Editing a nanobody against a fly cystatin domain

A tryptophan in a loop is the most distinctive residue of this site on a cystatin domain-containing protein from Schizophora flies. The site also takes in the target's N-terminal segment, part of a helix, and two strands joined by a short turn. Nothing here has been tested at the bench: the structures and all effects on binding are a model's predictions.

The target sequence: MATLQMTGGITPVSDLKKVEDDLKVSLSKLAAGDDGPHYTLGKIYSATVQIVQGTKTKIVADLIDRNGKTKKCGVTIWSRPWLPNGIQVTFDCDGEPQVVRTHDP

The starting nanobody: EVQLVESGGGLVQPGGSLTLSCAASGFTFSLWLMAWYRQAPGKKRELVAGIALYDVTAYMDSVKGRFTISRDNAKNSVYLQMNSLRAEDTAVYYCARLYNFDPDDLSVVDSWGQGTLVTVSS

Numbering runs sequentially along each chain, with no antibody scheme. At the start, the binder's CDR1 lies against target P81 and W82, CDR2 reaches the helix and strands, and CDR3 meets the turn at V52 to G54 and the N-terminal segment. Each candidate is made from the best design so far, called the reference, and compared with it. All edits are to the binder.

What does A58V/N100D, in CDR2 and CDR3, do to the starting design?

The pair is predicted to be severely damaging. In the reference, binder A58 touches target L4, while N100 rests on target V52 and hydrogen-bonds to its backbone. The candidate cannot be placed reliably on the target. Valine adds bulk, and aspartate replaces a hydrogen-bond donor with a negative charge, so either edit could be responsible. Neither is kept.

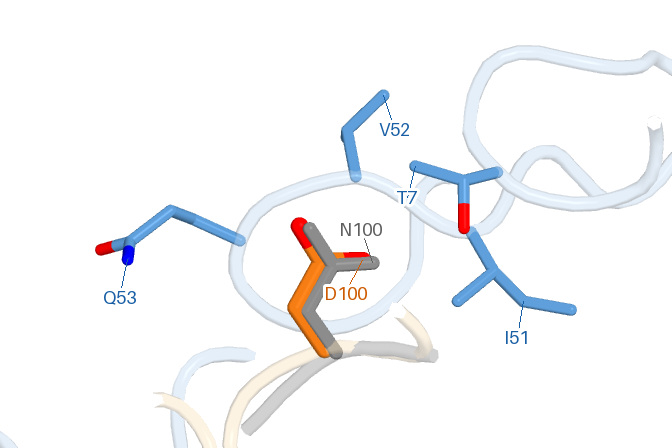
N100D near target T7, I51, V52 and Q53, with the old side chain gray, the new one orange and target residues blue. Here and below, any dashes link polar atoms that lie close in one sampled model; a bond that most other predictions lack is treated as absent in the text.

What if the aspartate comes with a CDR1 edit instead, as L33I/N100D?

Again the prediction is heavily damaging, and the starting design stays. Binder L33 normally lies against target I51, a hydrophobic strand residue, but no dependable binding arrangement emerges here. Isoleucine branches closer to the backbone and may fit differently. N100D is suspect because both candidates share it, though it is never tried alone.

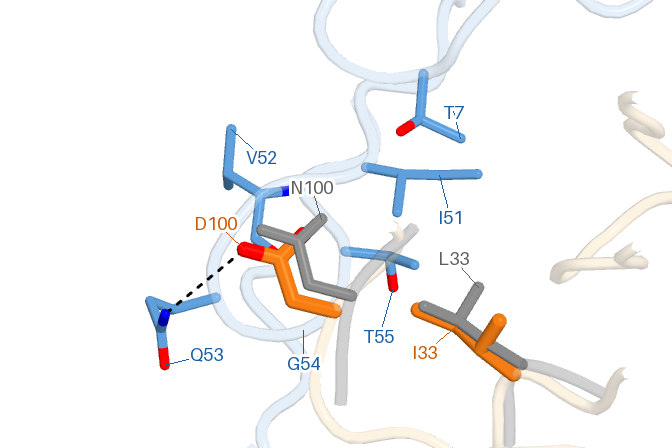
L33I/N100D with target T7 and I51 through T55.

How does L33Y fare by itself?

It is predicted to be strongly damaging and is dropped. With tyrosine replacing the leucine that meets target I51, the binder's placement becomes uncertain. A reasonable inference is that the space beside this strand suits an aliphatic side chain and cannot take a large ring with a polar tip.

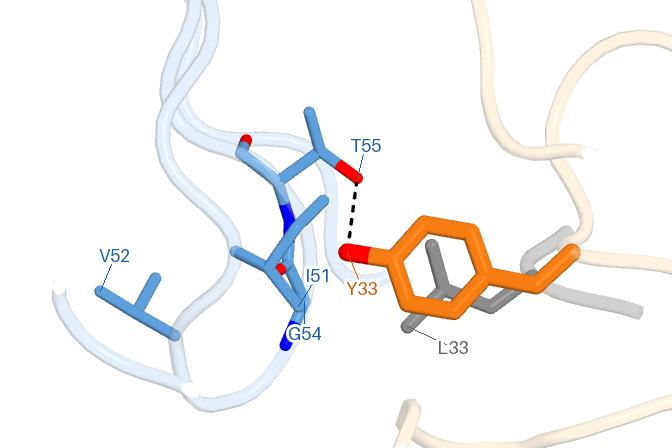
L33Y beside target I51, V52, G54 and T55.

What comes of L31G/Y54E, in CDR1 and CDR2?

These edits are predicted to be very damaging, and both are discarded. Binder L31 covers target P81 and P105. Binder Y54 nestles between helix and strands, among target V13, K18, V19, D22, V49 and T57, with a hydrogen bond to D22. The candidate yields no trustworthy complex. Glycine removes a hydrophobic side chain, and glutamate would bring a negative charge close to D22, but their effects cannot be separated.

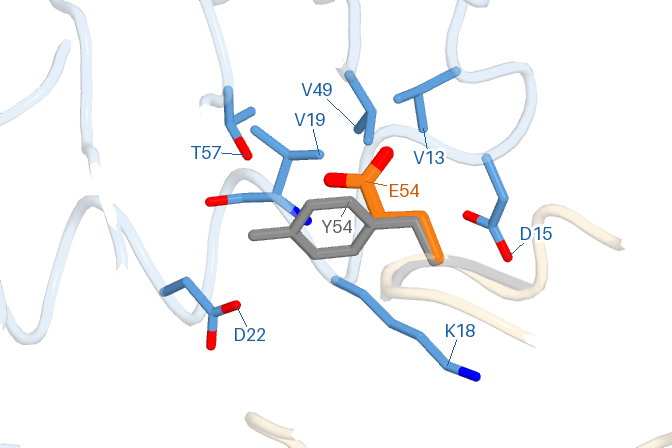
Y54E laid onto the reference's pose, among target V13, K18, V19, D22, V49 and T57.

Does Y99S, in CDR3, make a difference?

It is predicted to be tolerated, with about the same result, so the reference stands. Like tyrosine, serine touches target W82 and forms a backbone-to-backbone hydrogen bond with target G54. Binder V56 also gains contact with target V49. The hydrogen bond needs no particular side chain, which may be why the ring can go.

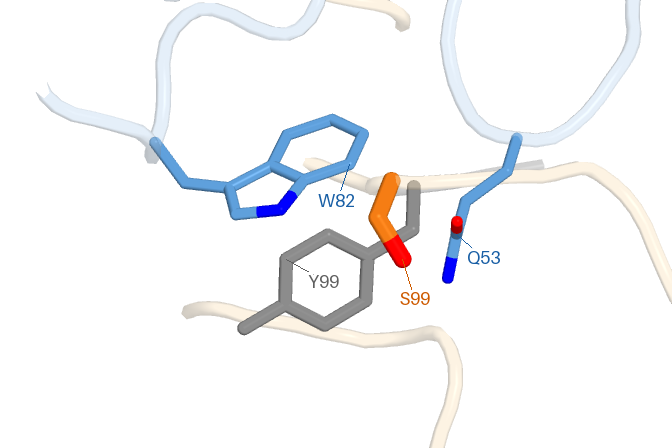
Y99S with target Q53 and W82.

What about F101M, further along CDR3?

This edit is predicted to be advantageous, and the candidate becomes the reference. Phenylalanine lies against target L4 and M6, whereas methionine keeps M6 and exchanges L4 for I51. Its flexible hydrophobic chain plausibly fits better between the N-terminal segment and the strand. Binder V56 picks up target V49 too, although that also happens with Y99S, without benefit.

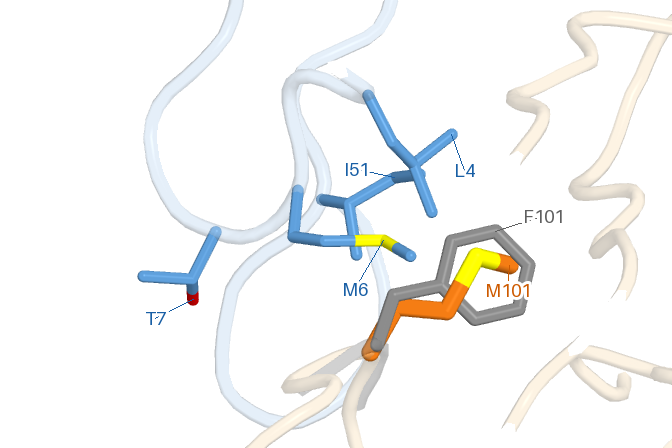
F101M among target L4, M6, T7 and I51.

How does T28L/N100K, in CDR1 and CDR3, compare?

Together the edits are predicted to be advantageous, and both carry forward. Binder T28 has no lasting contact with the target, but leucine reaches target P105, adding a nonpolar contact. In this reference, binder N100 hydrogen-bonds to target T7 and touches V52; lysine gives these up and lies along Q53. Either edit, or both, could supply the gain.

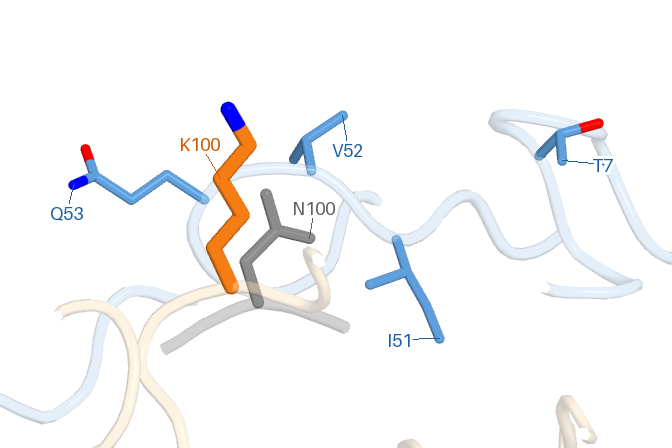
N100K near target T7, I51, V52 and Q53.

What happens with Y99L in CDR3?

Leucine here is predicted to be severely damaging, so tyrosine stays. The backbone hydrogen bond to target G54 and the contact with W82 both survive, while elsewhere binder P103 loses touch with target L4. That could reflect a shift of the loop. Since serine is tolerated in an earlier reference, losing the ring is an insufficient reason, and the local contacts do not explain the result.

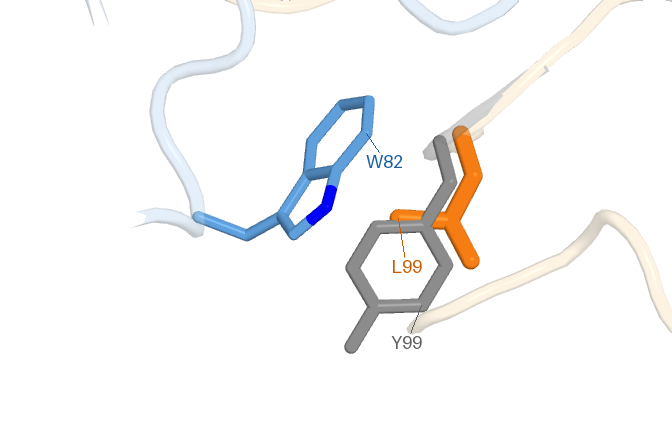
Y99L beside target W82.

What is the effect of moving a negative charge along CDR2 with D55V/V56E?

The predicted effect is highly damaging, and the reference is unchanged. Binder D55 only grazes target K18 in this reference, while V56 sits against target M6, T11 and V49. The candidate has no reliable position on the target. Glutamate would put a charge in largely nonpolar surroundings, and valine removes an acid near the lysine; both may contribute.

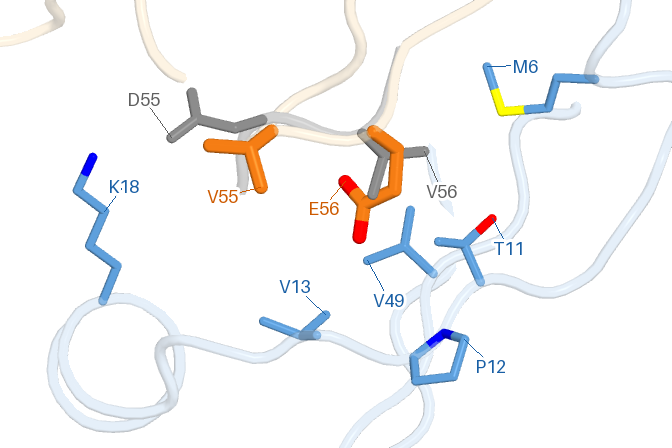
D55V/V56E laid onto the reference's pose, with target M6, T11, V13, K18 and V49.

And T57V, at the neighbouring CDR2 position?

It is predicted to be tolerated, with no clear gain, and is not adopted. Threonine and the similarly shaped valine both just brush target M6, suggesting that the hydroxyl matters little. Binder M101 loses its own contact with M6 at no evident cost.

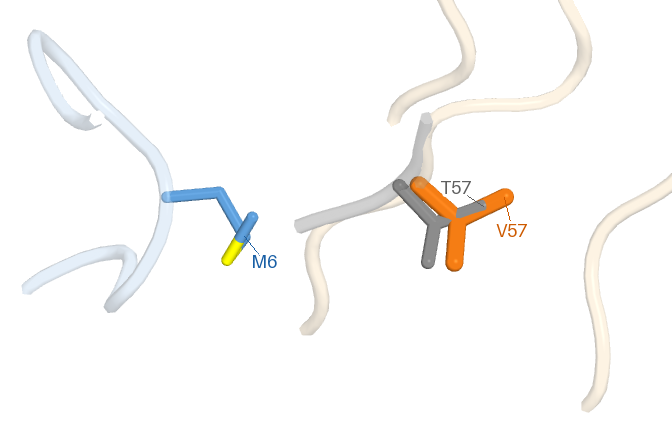
Binder edit T57V near target M6.

Where does K100T, in CDR3, lead?

Threonine is predicted to be advantageous, making this candidate the new reference. It keeps lysine's contact with target Q53 and adds a hydrogen bond to the backbone of V52. Binder L33 also gains contact with target T55. A short side chain bearing a hydroxyl appears well suited to the exposed backbone of the turn.

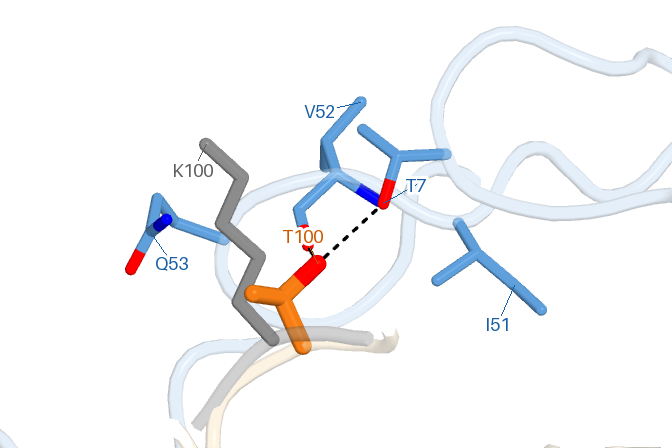
K100T with target T7, I51, V52 and Q53.

How does the design respond to W32L/M101N, in CDR1 and CDR3?

The combination is predicted to be strongly damaging and is set aside. Binder W32 rests against target P81 and W82, while M101 touches target M6 and I51 and hydrogen-bonds through its backbone to T7. No convincing complex is found for the candidate. Leucine offers less surface than tryptophan, and asparagine is short and polar for a hydrophobic patch, but neither edit is isolated.

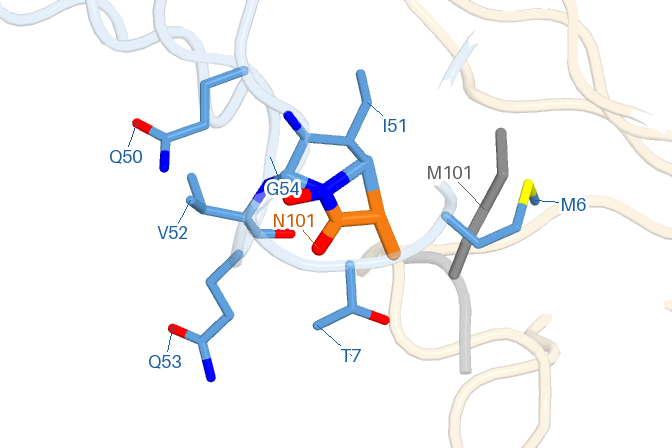
M101N with target M6, T7 and Q50 through G54.

What if T100N restores the original residue at that CDR3 position?

The reversal is predicted to be damaging, so threonine remains. Asparagine touches target V52 and Q53 and hydrogen-bonds to T7, but lacks threonine's bond to the V52 backbone. In this setting the bond to the turn may be the more useful one, even though asparagine reaches more of the target.

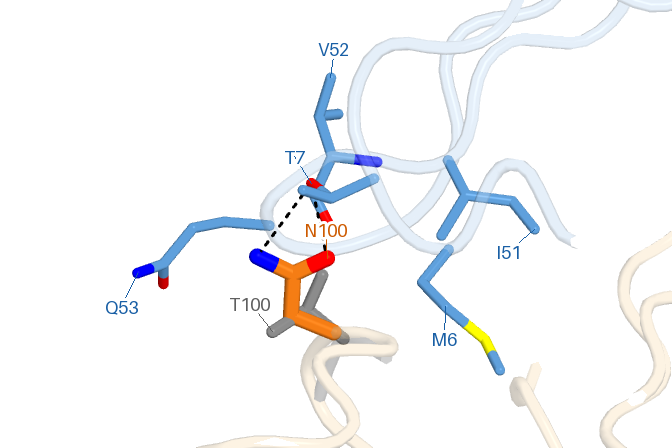
T100N near target M6, T7, I51, V52 and Q53.

What follows from L53T/T100S, in CDR2 and CDR3?

This pair is predicted to be damaging and is not carried forward. Binder residue 53 only skims target V49 and T55, before and after. Serine preserves the bond to the target's V52 backbone and the contact with Q53, and binder M60 gains target T3. The contacts therefore leave the decline unexplained. Both edits trim nonpolar surface, and either might matter.

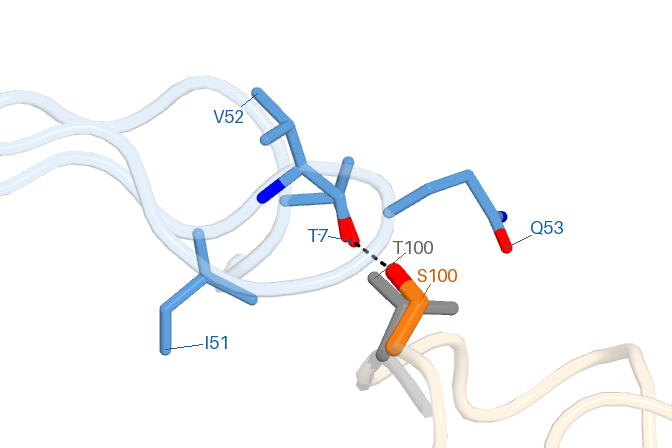
T100S beside target T7, I51, V52 and Q53.

What does D55G do on its own in CDR2?

It is predicted to be severely damaging, and aspartate is retained. In the current reference, binder D55 forms a salt bridge with K18 on the target's helix. With glycine, the binder can no longer be positioned with confidence. Loss of the charge pair is a likely cause, though glycine may also loosen the loop that presents Y54.

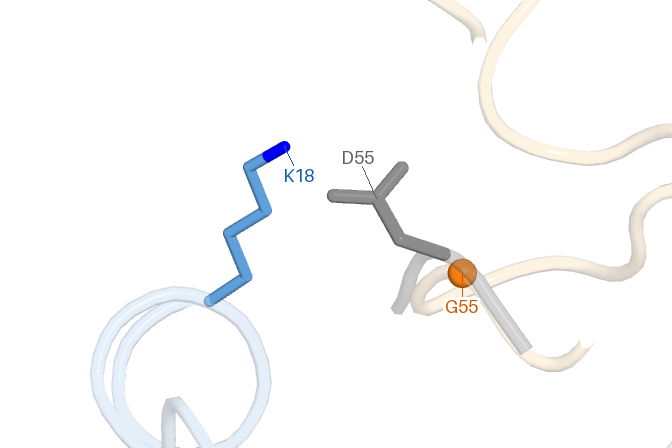
D55G laid onto the reference's pose, near target K18.

How does L33K, in CDR1, turn out?

Lysine is predicted to be heavily damaging, which leaves the reference in place. Binder L33 now lies against target I51, G54 and T55, and the candidate gives no credible bound arrangement. Those residues offer no countercharge for a lysine. Taken with the tyrosine and isoleucine candidates, this suggests a need for leucine's shape as well as its hydrophobicity, although isoleucine is tried only alongside N100D.

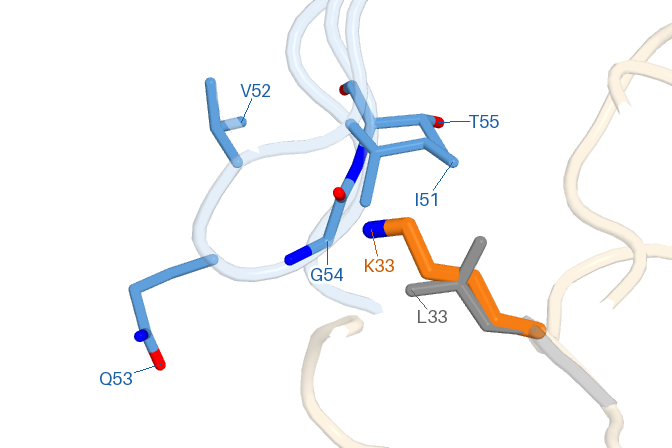
L33K laid onto the reference's pose, with target I51 through T55.

Which design is best overall?

It carries T28L/N100T/F101M relative to the start. Together these edits are predicted to be highly advantageous, and the interface is modelled with confidence.

Its sequence: EVQLVESGGGLVQPGGSLTLSCAASGFLFSLWLMAWYRQAPGKKRELVAGIALYDVTAYMDSVKGRFTISRDNAKNSVYLQMNSLRAEDTAVYYCARLYTMDPDDLSVVDSWGQGTLVTVSS

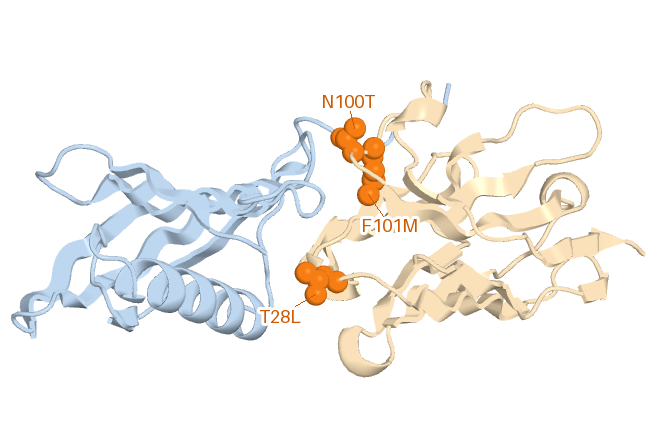
The whole final complex, with the target pale blue, the binder pale orange and the side chains of T28L/N100T/F101M as orange spheres.

What does this target want from a binder?

In CDR1, the predictions favor hydrophobic side chains: L33 against target I51, and L28, L31 and W32 over the patch formed by target P81, W82 and P105. In CDR2, they favor aromatic Y54 between helix and strands, bonded to target D22, acidic D55 opposite target K18, and small nonpolar V56 against target T11 and V49. Among these binder positions, only 33 and 55 are supported by single edits; the others rest on contacts and paired edits.

In CDR3, the predictions favor threonine at 100, bonded to the target's V52 backbone, and flexible, hydrophobic methionine at 101, between target M6 and I51. Binder position 99 bonds to target G54 through its backbone and accepts tyrosine or serine, but fares badly as leucine. The predictions also argue against a ring or a positive charge at binder position 33 and glycine at 55. With less certainty, they disfavor acids at 54, 56 and 100, and smaller or more polar replacements at 31, 32 and 101.